The target is asparagine synthase (glutamine-hydrolyzing) from Pseudomonadota, possibly just one domain of it.

Target sequence: MCGIAGFINWQGVPDGSAQILRTMTDAVRHRGPDDEGQWLDAEAGVGLGHRRLSILDLSPAGHQPMISASGRYVLVYNGEIYNHHALRSALGEQGNAPAWRGHSDTETLLAVVEAVGVQKAIAQINGMFAFALWDRQERSLLLARDRLGEKPLYYGFAADGTFLFGSELKSLVVWPGFQKTVDRELGSLCAV

Starting minibinder: MSRKRWIFLRIRLPNGASVIIAAYEDPEEIVIRVRDDDGRKNVEIRFPSDDTRFRGPADSLELI

All structures and outcomes here come from computational prediction, and real binding may differ.

## Candidate 1: Y24A

With Y24A in the binder's second strand, predicted binding is essentially unchanged. Alanine still touches the target's R147, as tyrosine does, so the ring seems dispensable. The starting design is kept.

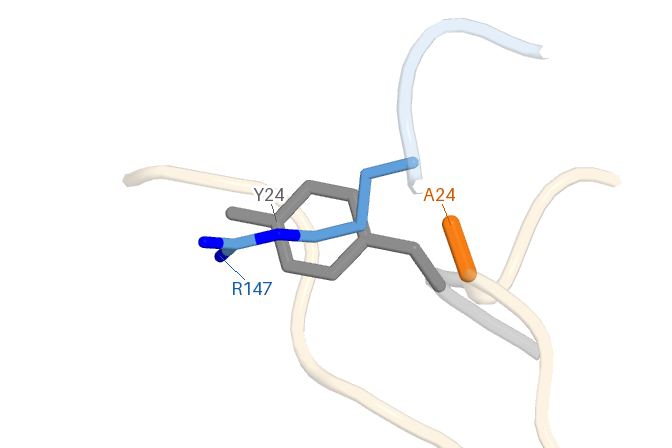
Y24A beside target R147, with the old side chain in gray, the new one in orange and target residues in blue. These views use one predicted model apiece and draw its polar contacts as dashes; the discussion ignores those that don't recur across predictions.

## Candidate 2: R35F, R53M, R55Q

Replacing these arginines is expected to make neither a stronger nor a weaker binder. Binder position 35 has no lasting target contact either way, and position 55 only grazes the target. M53 settles against target D183, but the set offers no net benefit and is dropped.

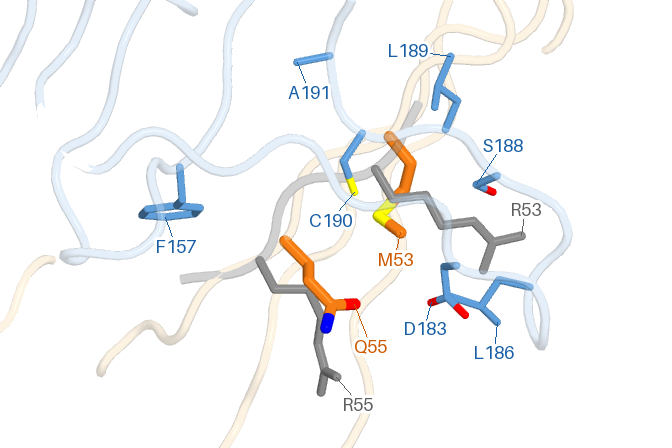
R53M and R55Q, with target residues including F157, D183 and S188.

## Candidate 3: P14A, V19Y, F54Q

This candidate is expected to bind about as well as the starting design, which stays. In a shifted pose, binder A14 still meets target W10, and Y19 adds target L141 and F157 to valine's contact with F163. Binder Q54 keeps only Y155 from the target patch that phenylalanine covers. Gains and losses may cancel.

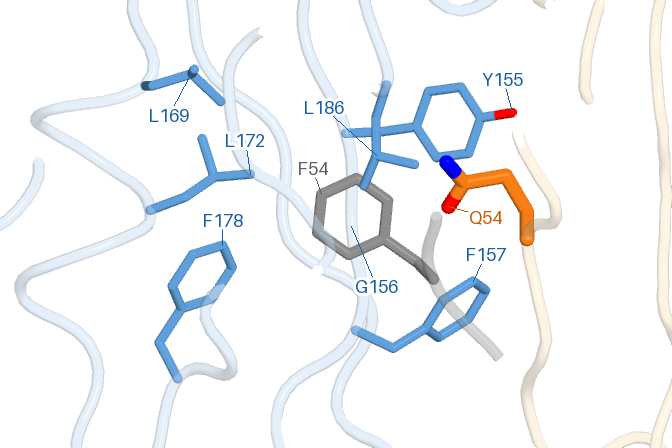
F54Q, with target residues including Y155, G156, F157 and F178.

## Candidate 4: A17D

A17D, in the second strand, leaves expected binding about level. Aspartate forms a salt bridge with target R139, while binder N15 loses its backbone hydrogen bond to that residue. That loss, or the cost of stripping water from the charges, may offset the bridge. The substitution is not kept.

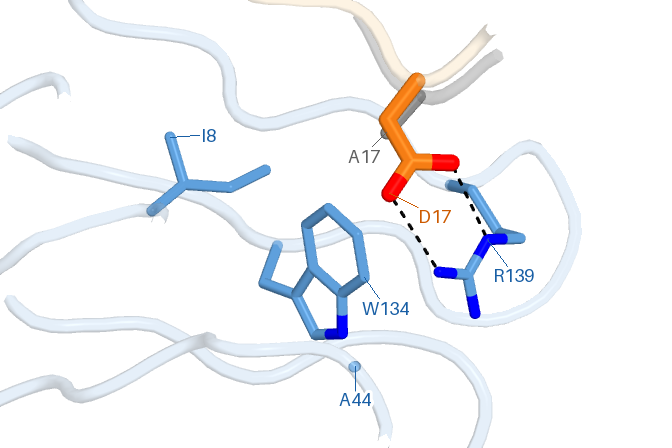
A17D among target I8, A44, W134 and R139.

## Candidate 5: F8Y, A17S, I20V

Together, these substitutions are expected to make a stronger binder. In the first strand, binder Y8 keeps phenylalanine's contacts with target Q119 and I122 and also reaches L142. In the second, S17 adds a hydrogen bond to target R139. The smaller V20 gives up target S140 but preserves the backbone hydrogen bonds to L141 and L143 that pair the binder's strand with the target's.

The pose shifts too, bringing binder L13 against target F157. This comparison cannot divide the credit, and all three substitutions enter the best design so far.

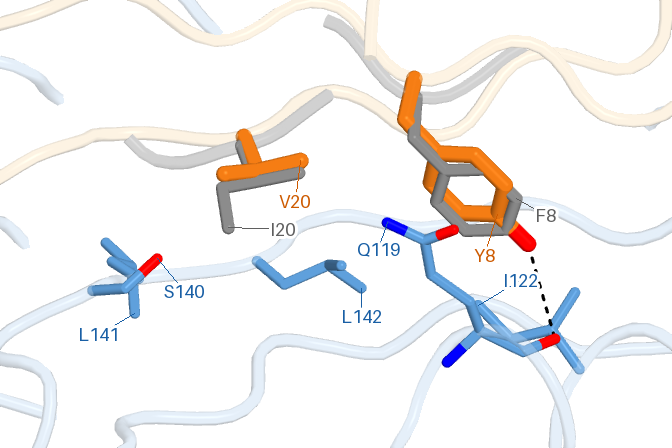
I20V and F8Y, with target Q119, I122, S140, L141 and L142.

## Candidate 6: W6I

Predicted binding holds steady with W6I in the first strand. Tryptophan lies against target I122, F129, D146 and R147, whereas isoleucine, in a shifted pose, retains only I122. The wider coverage is apparently not essential, though W6 stays.

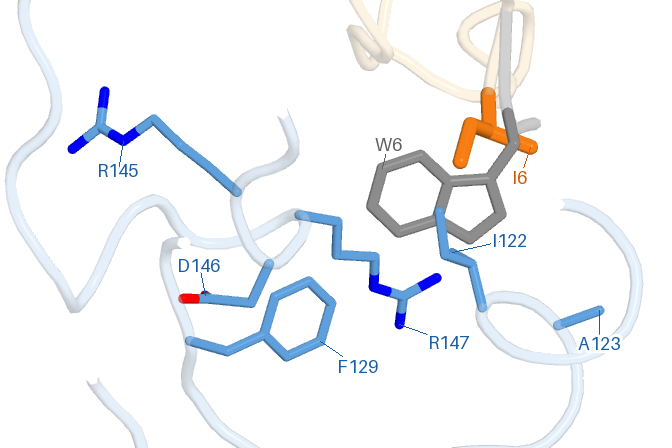
W6I, with target residues including I122, F129, D146 and R147.

## Candidate 7: V19T, V20Y, I64N

A much weaker binder is expected from this set, and it is discarded. No reliable pose emerges, so the new contacts are unknown. Threonine puts a hydroxyl where binder V19 meets the hydrophobic target F163, and tyrosine adds bulk where V20 sits against target L142. Either could disturb the strand pairing, but neither is tested alone. Binder I64 makes only glancing contact to begin with.

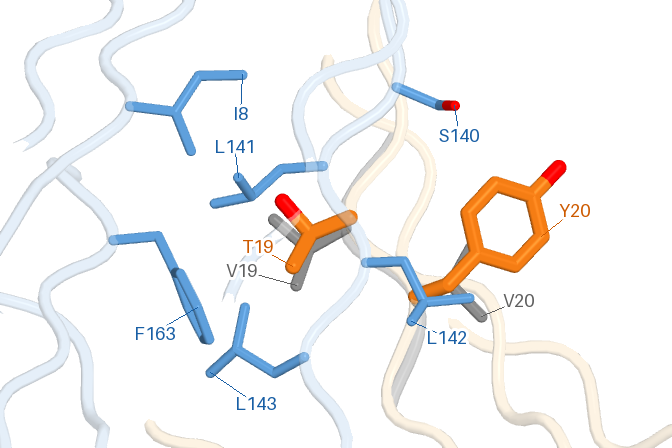
V20Y and V19T, with target residues including L141, L142, L143 and F163.

## Candidate 8: S17A

Returning binder position 17 to alanine is expected to give a weaker binder. Alanine still touches target R139 but cannot supply serine's side-chain hydrogen bond. The pose shifts, and binder L13 leaves target F157. This isolated reversal suggests that serine contributes to the gain in candidate 5, and S17 is retained.

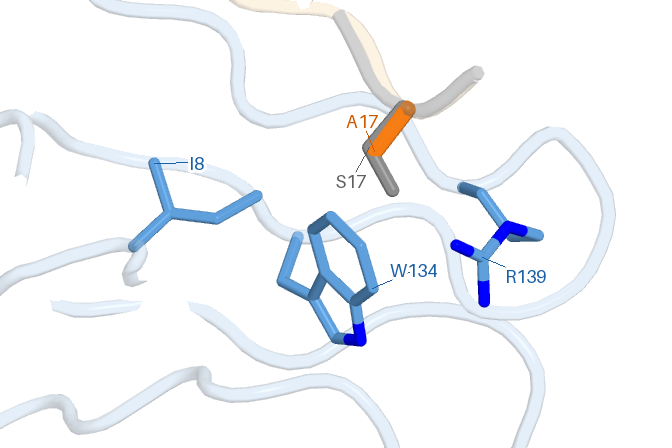
S17A near target I8, W134 and R139.

## Candidate 9: N15H, A22N, R53K

This candidate is expected to be a far weaker binder. In the loop, binder N15 hydrogen-bonds to the backbone of target W10, while histidine rests on Q11 instead. N22 loses alanine's backbone bond to target L143 and its contact with A144. The shifted pose also puts binder K53 near the like-charged target R145. Any of these could hurt, and none is kept.

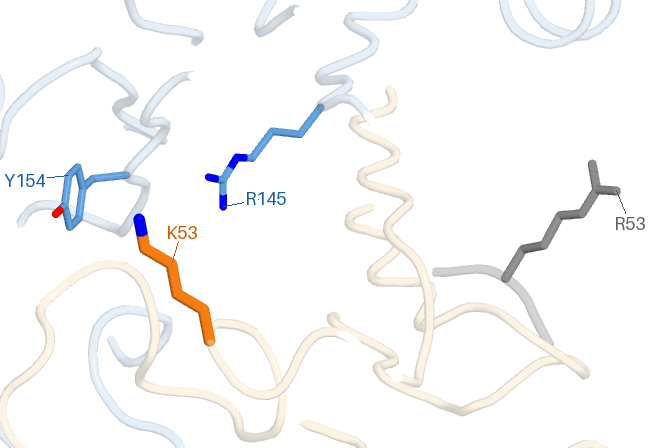
R53K near target R145 and Y154, with the old binder laid onto the new pose.

## Candidate 10: N15V, Y24M, S60Y

Here the expectation is a much weaker binder, with no dependable pose, so the set is dropped. Valine lacks the amide with which binder N15 can bond to target W10's backbone. That makes it a plausible cause, since position 24 tolerates alanine and binder S60 has no stable target contact. Still, the substitutions are not separated.

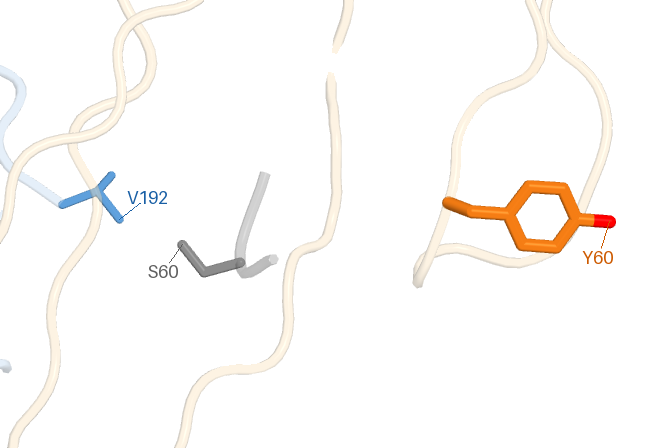
S60Y near target V192, with the variant laid onto the earlier design's pose.

## Candidate 11: A22L, Y24H, R53E

These substitutions are expected to yield a far weaker binder and are left behind. Yet binder L22 keeps its backbone bond to target L143 and adds packing against I122 and F129. H24 still meets target R147, and E53, like the arginine, hardly reaches the target. The contacts do not explain the drop, although the pose shift might reflect crowding by leucine.

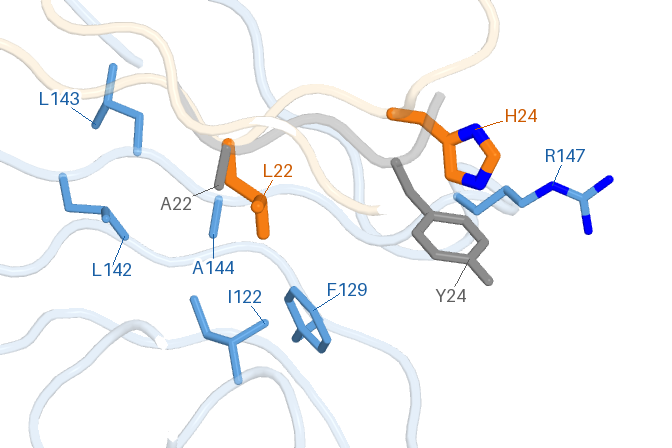
A22L and Y24H, with target residues including I122, F129, A144 and R147.

## Candidate 12: V19I

With V19I in the second strand, the design is expected to be a stronger binder. Valine touches target F163, and isoleucine, one carbon larger, reaches I8 and F157 as well. It probably fills this hydrophobic patch more completely without disturbing the pose. Tyrosine also extends the contacts in candidate 3, but its companion substitutions obscure its effect. I19 joins the best design so far.

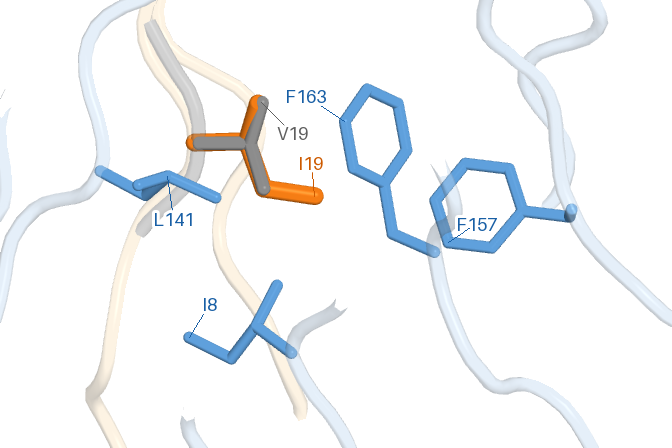
V19I among target I8, L141, F157 and F163.

## Candidate 13: R53F

R53F, in the fifth strand, is expected to produce a weaker binder. In the best design so far, binder R53 makes a backbone hydrogen bond to target S188. Phenylalanine lies against G187 and S188 without that bond. Because the bond uses the backbone, its loss probably reflects the accompanying pose shift. R53 stays.

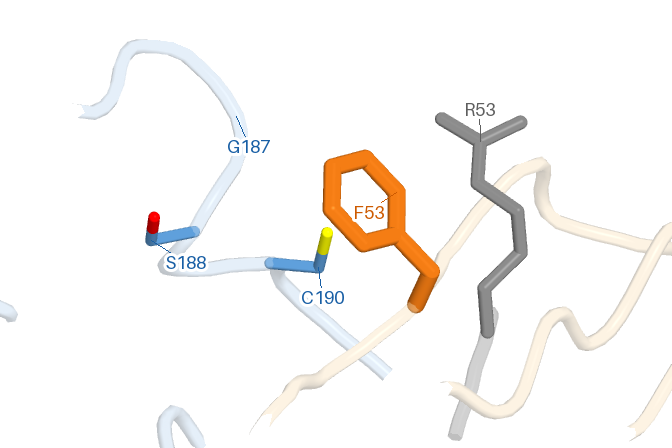
R53F beside target G187, S188 and C190.

## Candidate 14: W6Y

The W6Y candidate is expected to be a much weaker binder. Tyrosine keeps target I122, loses F129, D146 and R147, and hydrogen-bonds to the backbone of R145. Lost packing alone is a poor explanation, since isoleucine sheds the same contacts harmlessly in candidate 6. The new bond may instead favor a less suitable pose, in which binder S17 no longer packs against target R139. W6 is kept.

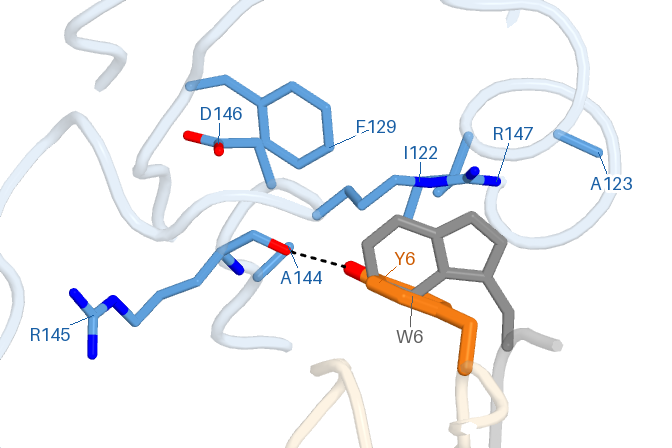
W6Y, with target residues including I122, F129, R145 and R147.

## Candidate 15: S49R

A weaker binder is expected with S49R, in a binder loop. Neither side chain holds a contact with the target, so although the pose shifts, the contacts offer no explanation. Serine remains.

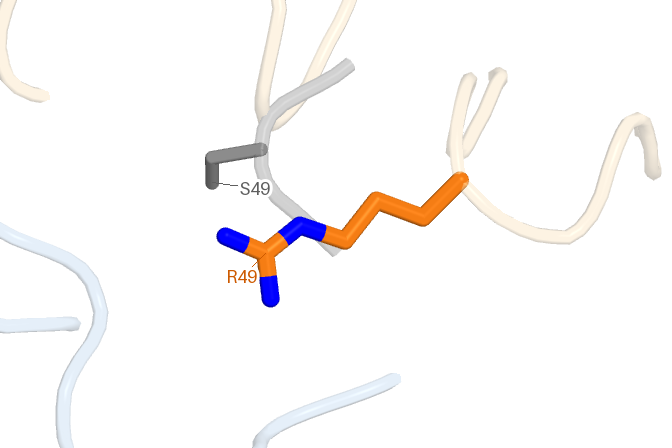
S49R, with the old binder laid onto the new pose and no target residue close enough to draw.

## Candidate 16: S17Y

S17Y is expected to make the design a weaker binder. Tyrosine spreads across target I8, W10, A44, W134 and R139, and hydrogen-bonds to A44's backbone in place of serine's bond to R139. Meanwhile, binder L13 loses target I8, and binder N15 loses its bond to target W10. The large ring seems to displace useful neighbors, so S17 stays.

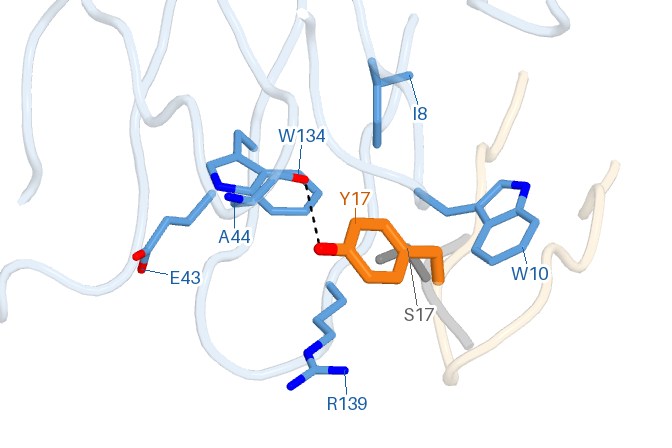
S17Y, with target residues including I8, W10, A44, W134 and R139.

## Candidate 17: V20I, T52D, R53F

This combination is expected to be a weaker binder and is not adopted. Binder I20 regains target S140 and keeps the strand pairing. In the shifted pose, however, neither D52 nor F53 holds a target contact, and the bond to target S188 is gone. R53F is unfavorable alone, so the result says little about isoleucine.

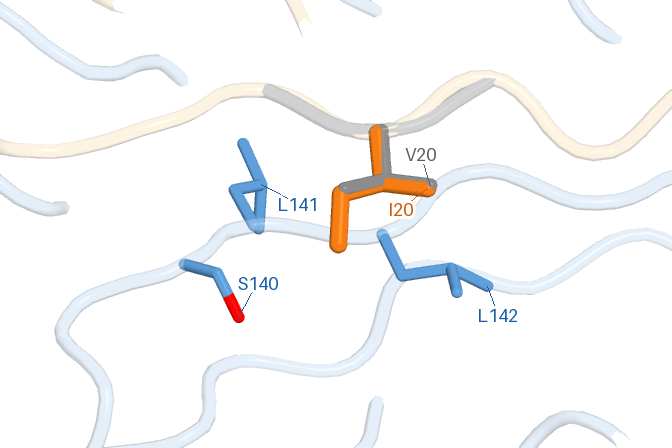
V20I beside target S140, L141 and L142.

## The resulting design

The best design overall is candidate 12, carrying F8Y, A17S, V19I and I20V. It is expected to be a much stronger binder than the starting design, and its interface is predicted with confidence.

Final sequence: MSRKRWIYLRIRLPNGSSIVIAAYEDPEEIVIRVRDDDGRKNVEIRFPSDDTRFRGPADSLELI

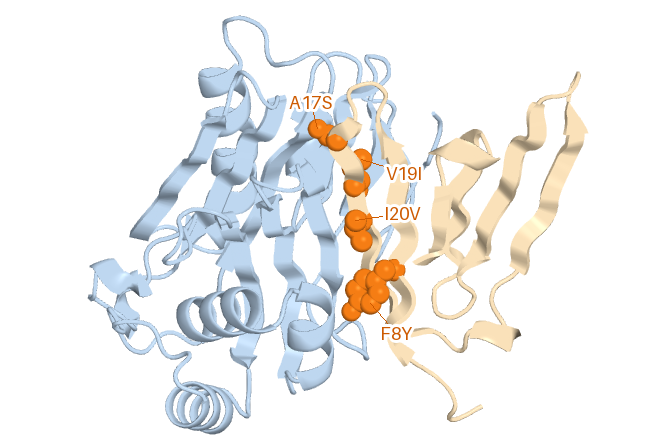
The final complex, with the target in pale blue, the binder in pale orange and side chains that differ from the start as orange spheres.

## What the predictions favor

The predictions favor a binder whose second strand pairs with the target's, with backbone bonds from binder S18, V20 and A22 to target R139, L141 and L143. Along this strand, position 17 suits a small hydrogen-bonding side chain facing target R139, and position 19 suits isoleucine against target I8, F157 and F163. Compact valine and alanine serve at 20 and 22, while binder I21 covers target L143 and Y155.

On one flank, binder Y8 lies against target Q119, I122 and L142 and bonds to Q119's backbone, with W6 also covering I122. On the other, binder L13, P14 and N15 gather around target W10. The ring at binder position 24 appears optional.

The predictions disfavor tyrosine at binder positions 6 and 17, arginine at 49 and phenylalanine at 53. Replacing N15, putting a polar residue at 19, or adding much bulk at 20 or 22 also looks risky, though that evidence comes only from combined substitutions. Extra contacts seem most useful when they leave the surrounding interactions intact.